Designing a minibinder for the SH2 domain of mouse SH2 domain-containing adapter protein D

This site poses a problem of mixed chemistry. A short helix and its neighboring loops present aliphatic and aromatic side chains beside charged ones, so a binder must cover nonpolar surface while compensating any polar group it removes from water. The target is the SH2 domain of mouse SH2 domain-containing adapter protein D, and the binder is a helical protein of 86 residues. All interfaces here are computer models, and the effects on binding are predicted from them, not measured.

Target sequence: WFHGPLSRAEAENLLSLCKEGSYLVRLSETRAQDCILSLRSNQGSMHLKFARTRENQVVLGQHSGPFPSIPELVLHYSARPLPVQGAEHLALLYPV

Starting binder: SQYDRDSDEFMALYRAASPAQQELVFQGRNRVLAVYAAGGDSAAQDAVAVRELKRMSPTAKKAMRIAVRMIKVREGLPDDGALDNQ

Predicted complex (target, then binder):
């Protein structure tokens, strides 16, 4: 599920073979400390950047609750719809 | 719903486990999910889940049993309690 450095195009190629709710986490090739969530919807691939709060918590987009780590965020949203505009119907179902 | 309560209980147990046990639960859940999602013989699928439990602390085992139940609900599989005594 965690791929290290992987381009947007490579992530889209992997996800094009996968069903809706398939996802991976990758490092940005241009900003190596930035993690990106790439996921498959029935309308194509989406790419969402993780961010850190001042308390060093992880958030996804504007409306996610903070989590201590990416694994905890991912586990939470495996059971809940994503709190992201355009992805409110999706959960993180299938790690790739 | 019971699914939502299970998710809350899973997260609480996961957080209470040690970092090493959290890693076992996270990776074990991913392996077991792949097995159940692929379809096939239920006894063989359950055996994979049982194998993952063997390395887990009591707290991590409880979290993992909940995770398997949630996976079975999502995949449309019956919850027959196969892991309850493991």
């Amino acid at each position: 599920w965690f791929h290290g450095p992987l381009s947007r195009a490579e992530a889209e190629n992997l996800l094009s073979l996968c069903k809706e709710g398939s996802y991976l986490v990758r490092l940005s090739e241009t900003r190596a400390q930035d993690c990106i969530l790439s996921l498959r919807s029935n309308q194509g691939s989406m790419h969402l950047k993780f961010a850190r709060t001042r308390e060093n918590q992880v958030v996804l987009g504007q409306h996610s609750g903070p989590f201590p780590s990416i694994p905890e965020l991912v586990l939470h949203y495996s059971a809940r719809p994503l709190p992201v505009q355009g992805a409110e119907h999706l959960a993180l179902l299938y790690p790739v | 719903s019971q699914y939502d309560r299970d998710s809350d209980e899973f997260m609480a147990l996961y957080r209470a486990a040690s970092p090493a046990q959290q890693e076992l639960v996270f990776q074990g859940r991913n392996r077991v999910l792949a097995v159940y999602a692929a379809g096939g013989d239920s006894a063989a699928q359950d055996a994979v889940a049982v194998r993952e439990l063997k390395r887990m602390s009591p707290t991590a085992k409880k979290a993992m049993r909940i995770a398997v139940r949630m996976i079975k609900v999502r995949e449309g599989l019956p919850d027959d309690g196969a892991l309850d005594n493991q």

In the starting model, binder helix 1 lies along target residues E72 to R80, while helices 2 and 4 reach the target loop from L93 to P95. Each candidate is made from, and compared with, the parent sequence, meaning the best design so far.

1. D8L/L33W replaces an aspartate that forms a salt bridge with target R80 and a leucine resting against target Y94 and P95. The pair is predicted to be strongly deleterious. No reliable bound arrangement emerges. Either the lost charge pairing or the bulk of tryptophan could be responsible.

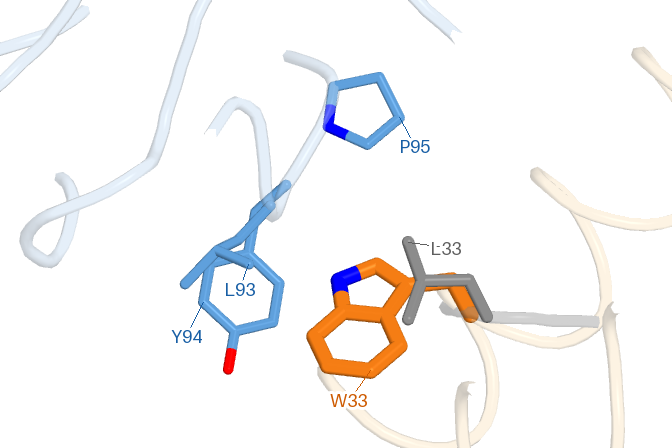
L33W near target L93, Y94 and P95, overlaid on the parent's pose, with the old side chain gray, the new one orange and target residues blue. Only one of the repeated predictions is pictured each time, with dashes for its possible hydrogen bonds; the description keeps to bonds found in a majority of the models.

2. D8Q/R74S changes the same partner of target R80, along with a helix 4 arginine that touches target L93 and hydrogen-bonds to the backbone of target S78. Binding is predicted to weaken greatly, and the binder's placement becomes uncertain. Glutamine lacks the charge and serine the reach of the original residues, so both may contribute.

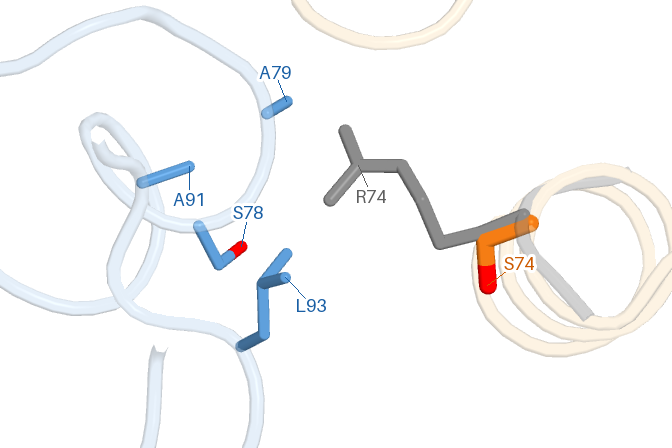
R74S overlaid on the parent's pose, with target S78, A79, A91 and L93.

3. In Y14W/N30M, the original tyrosine on helix 1 contacts target L75, and the asparagine on helix 2 contacts target P95. The predicted effect is severely deleterious. There is no dependable complex to inspect, but the larger side chains may fit poorly in these spaces.

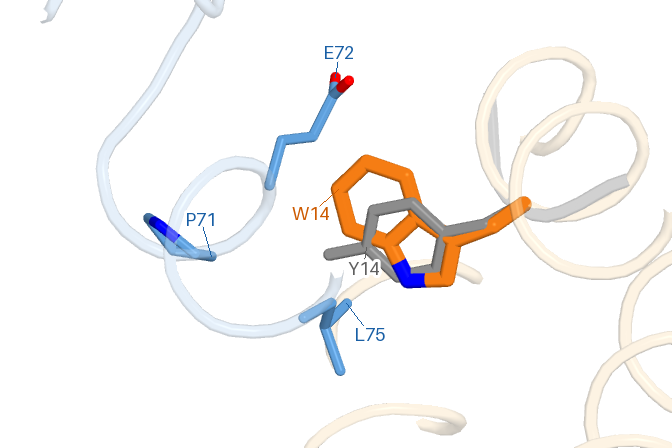
Y14W superimposed on the parent's pose, beside target P71, E72 and L75.

4. F10H exchanges a helix 1 phenylalanine that leans on target L75. This single replacement is predicted to weaken binding sharply, leaving no well-defined complex. Histidine keeps a flat ring but is smaller and more polar, which probably makes it a poor neighbor for leucine.

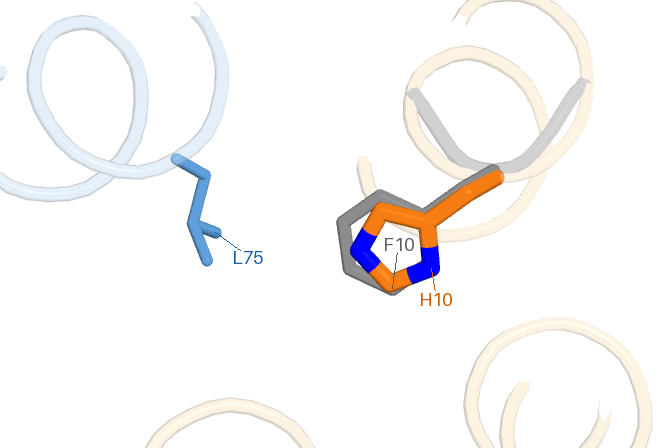
F10H and target L75, shown in the parent's pose.

5. F10M/R15K revisits that contact with target L75 and also replaces a helix 1 arginine that lies against target E72 in a salt bridge. The combination is predicted to be about neutral, so the parent sequence stays. Methionine still touches target L75 and lysine keeps the salt bridge, although binder F26 loses its contact with that leucine. Preserving nonpolar character and positive charge appears sufficient here.

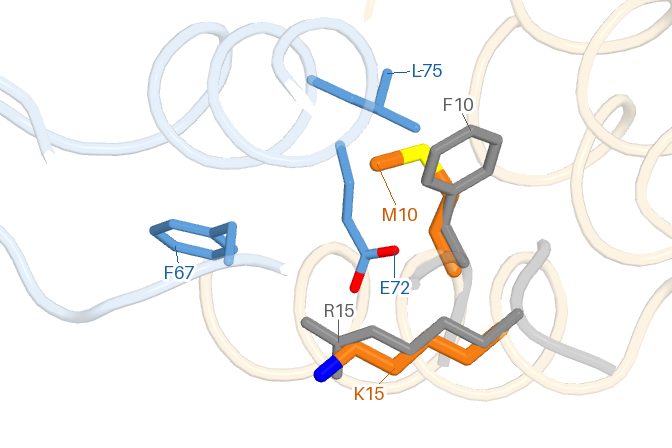
R15K and F10M with target F67, E72 and L75.

6. S7P replaces a serine, early in helix 1, that hydrogen-bonds to target R80. It is predicted to be beneficial and enters the parent sequence. Proline now sits against target A79, while binder Y3 loses its contact with that alanine and binder D4 loses its salt bridge to target R80. A compact nonpolar contact may outweigh these losses, and proline is often tolerated near the start of a helix.

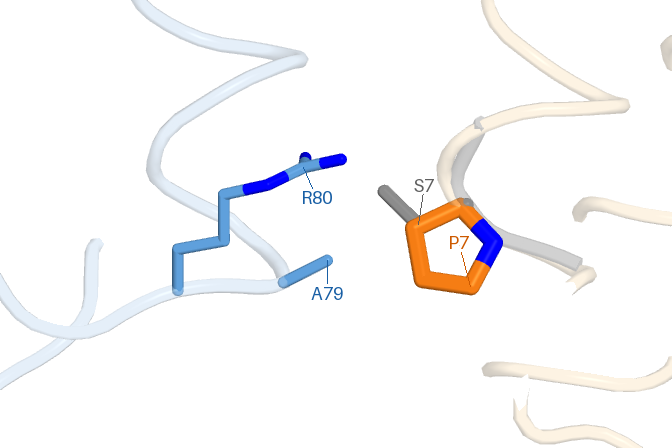
S7P beside target A79 and R80.

7. F10M/Q27V alters the phenylalanine on target L75 and a helix 2 glutamine that only grazes target W1. Binding is predicted to weaken markedly, with no reliable placement of the binder. Because F10M is tolerated in candidate 5, suspicion falls on valine, whose branched side chain suits helices poorly. However, the parent and the accompanying replacement both differ, so the cause is not isolated.

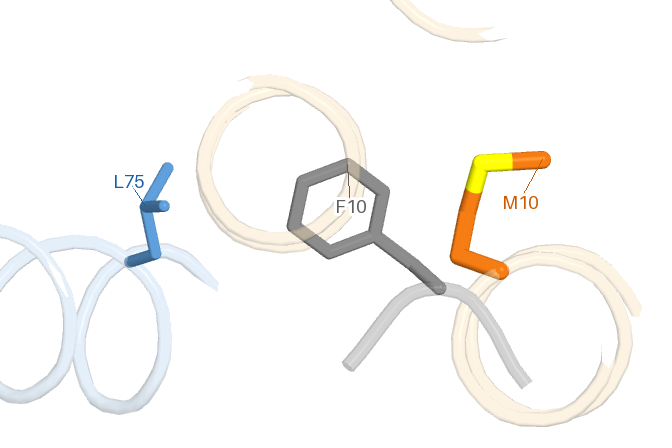
F10M overlaid on the parent's pose, next to target L75.

8. F26M/L33Q changes a helix 2 phenylalanine touching target W1, P71 and L75, and the leucine against target Y94 and P95. This candidate is predicted to be highly deleterious. The model settles on no clear binding geometry, plausibly because losing a broad ring and adding a polar amide together erode the helix's nonpolar face.

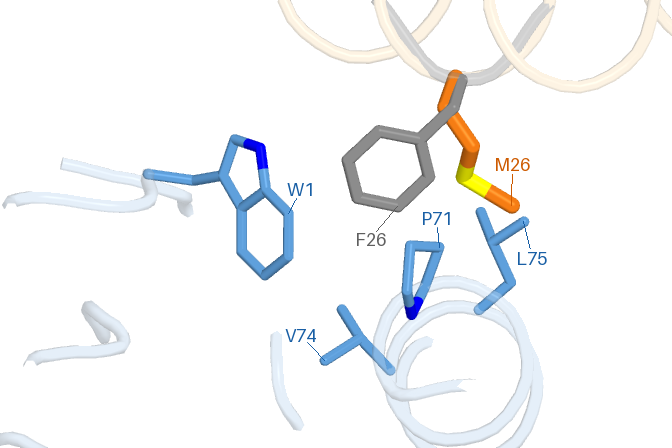
F26M in the parent's pose, among target W1, P71, V74 and L75.

9. R15N/R29F replaces the arginine paired with target E72 and a helix 2 arginine that contacts target L75 and hydrogen-bonds to target S78. Together they are predicted to weaken binding greatly. New contacts cannot be assigned, but asparagine cannot form a salt bridge and the phenylalanine side chain cannot donate a hydrogen bond, so either loss could matter.

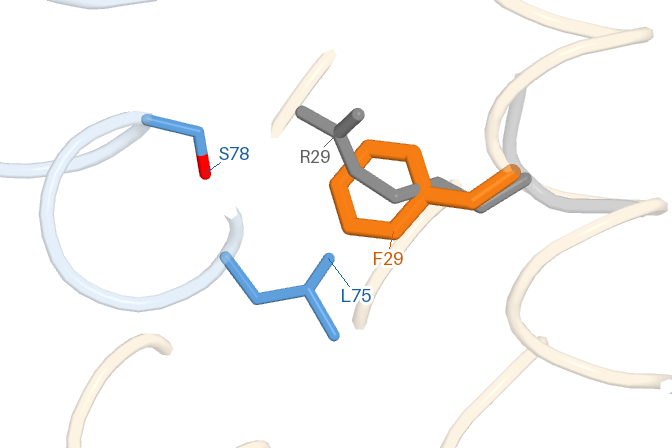
R29F superimposed on the parent's pose, with target L75 and S78.

10. R15P changes only the arginine that pairs with target E72. The replacement is predicted to be strongly deleterious, and no convincing complex forms. Proline removes the charge and, this far into helix 1, probably distorts the backbone too, so the result is not a clean test of the salt bridge.

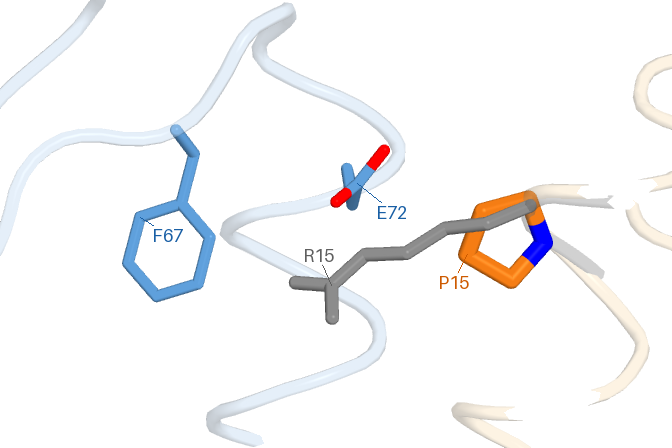
R15P overlaid on the parent's pose, near target F67 and E72.

11. A12R/M64L changes residues in helices 1 and 4, neither in sustained contact with the target. The pair is predicted to strengthen binding, and both replacements join S7P in the parent sequence. Neither new side chain engages the target consistently, and binder R74 loses its hydrogen bond to the backbone of target S78. The contacts do not explain the gain, and neither replacement can be credited alone.

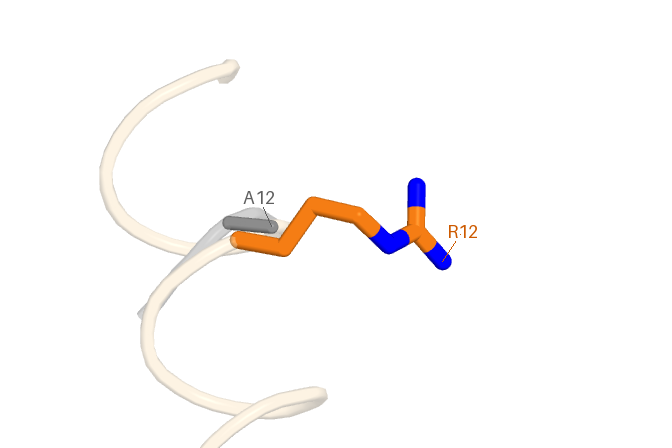
A12R, with no target residue near enough to draw.

12. A47R replaces a helix 3 alanine that has no persistent target contact. Its predicted effect is strongly deleterious. The arginine makes no lasting contact either, but binder R74 loses a hydrogen bond that it makes in the parent to the backbone of target L93. An indirect shift in the helical bundle is possible, though the contacts leave the cause unclear.

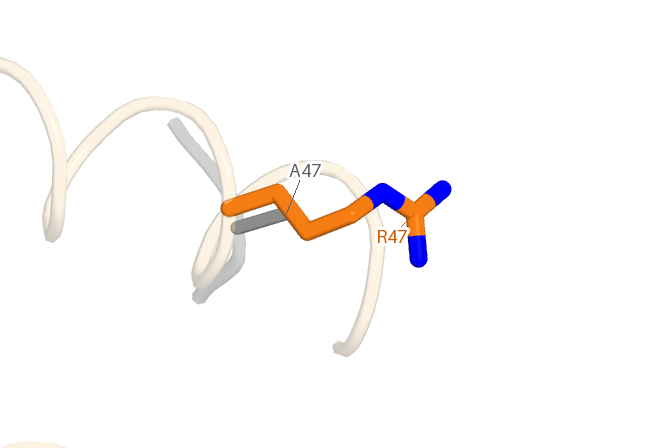
A47R, with no target residue within drawing range.

13. N30L replaces an asparagine that, in the current parent, only brushes target W1 and P95. Binding is predicted to weaken sharply, and the bound geometry becomes uncertain. Along with the methionine in candidate 3, this suggests that the position suits a small polar residue better than a larger nonpolar one, although such light contacts do not show why.

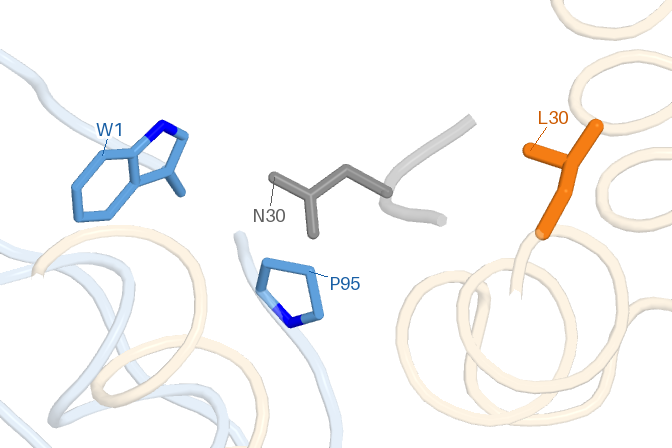
N30L in the parent's pose, beside target W1 and P95.

14. M11S shortens a helix 1 methionine that lies across target E72, L75 and H76. This is predicted to be severely deleterious, with no trustworthy bound arrangement. Serine is probably too short and polar to cover that stretch of the target helix.

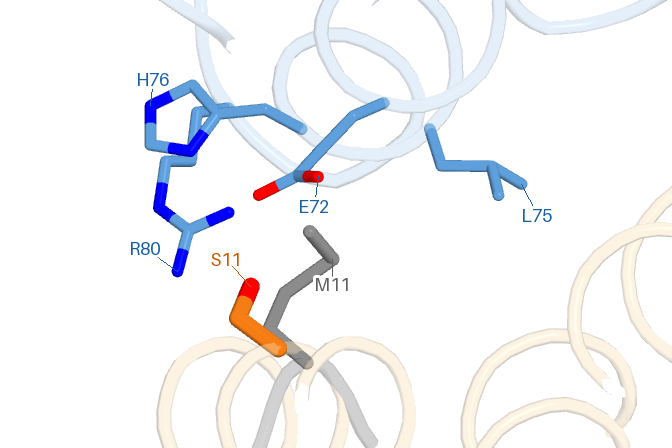
M11S with target E72, L75, H76 and R80.

15. Y14Q/R15Q replaces the tyrosine now touching target E72 and L75, and the adjacent arginine paired with target E72. The candidate is predicted to weaken binding greatly and has no well-defined interface. The glutamines supply neither an aromatic surface nor a positive charge, and either deficit may contribute.

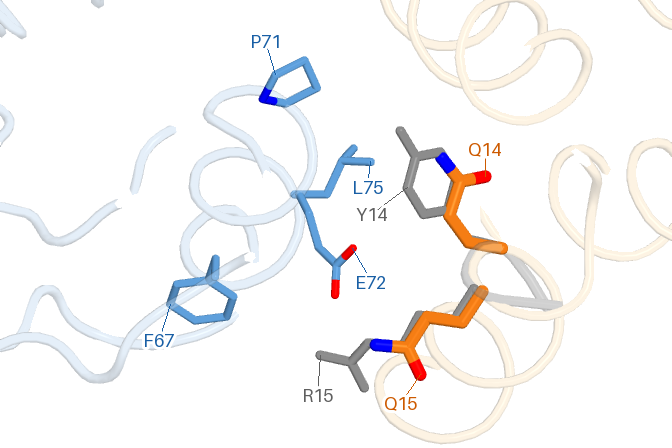
Y14Q and R15Q overlaid on the parent's pose, with target F67, P71, E72 and L75.

16. E75Y replaces a helix 4 glutamate that rests against target Y94 and hydrogen-bonds to it. The change is predicted to be highly deleterious, and the binder cannot be placed reliably. Tyrosine can also form hydrogen bonds, but its bulky neutral ring probably cannot reproduce the carboxylate's geometry.

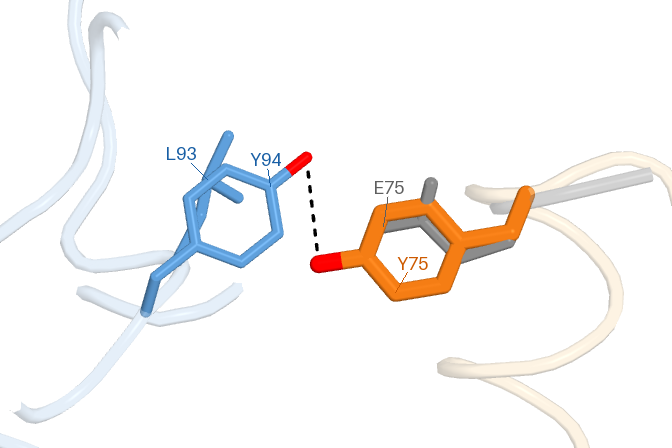
E75Y near target L93 and Y94.

The best design overall is candidate 11, which carries S7P/A12R/M64L. Its interface is modelled with confidence, and its replacements together are predicted to strengthen binding greatly relative to the start.

Final binder: SQYDRDPDEFMRLYRAASPAQQELVFQGRNRVLAVYAAGGDSAAQDAVAVRELKRMSPTAKKALRIAVRMIKVREGLPDDGALDNQ

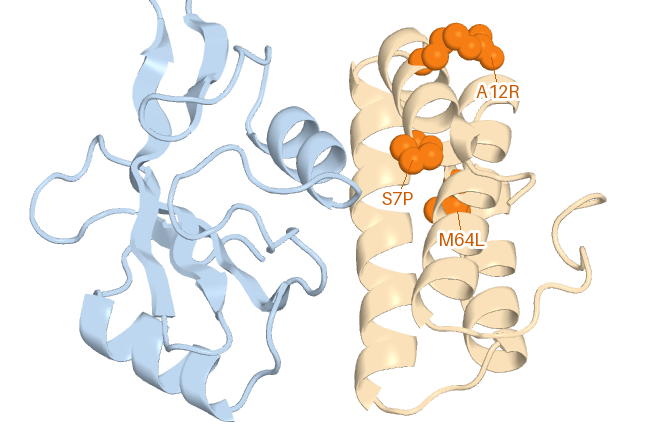
The whole final complex, with the target pale blue, the binder pale orange and side chains that differ from the start as orange spheres.

The predictions favor a binder that surrounds target L75 with nonpolar surface, supplied by binder F10, M11, Y14 and F26 with help from R29. Binder position 11 appears to need a long hydrophobic side chain, and position 10 a nonpolar one, with methionine tolerated in one setting. Aromatics at binder positions 14 and 26, and leucine at 33 against target P95, are worth keeping, although they are tested only in paired replacements. Binder P7 on target A79 and the untested binder Y36 on target Y94 extend this surface.

Around it, the models favor matched polar partners: an acid at binder position 8 for target R80, arginine or lysine at 15 for target E72, arginine at 29 for target S78, arginine at 74 for the backbone of target L93, and glutamate at 75 for target Y94. The evidence for positions 8, 29 and 74 also comes only from pairs.

In the binder, the predictions argue against polar residues at 10 and 11, proline at 15, larger nonpolar residues at 30 and tyrosine at 75. Positions without steady target contact also count, since arginine at 47 is disfavored while R12 and L64 are favored together.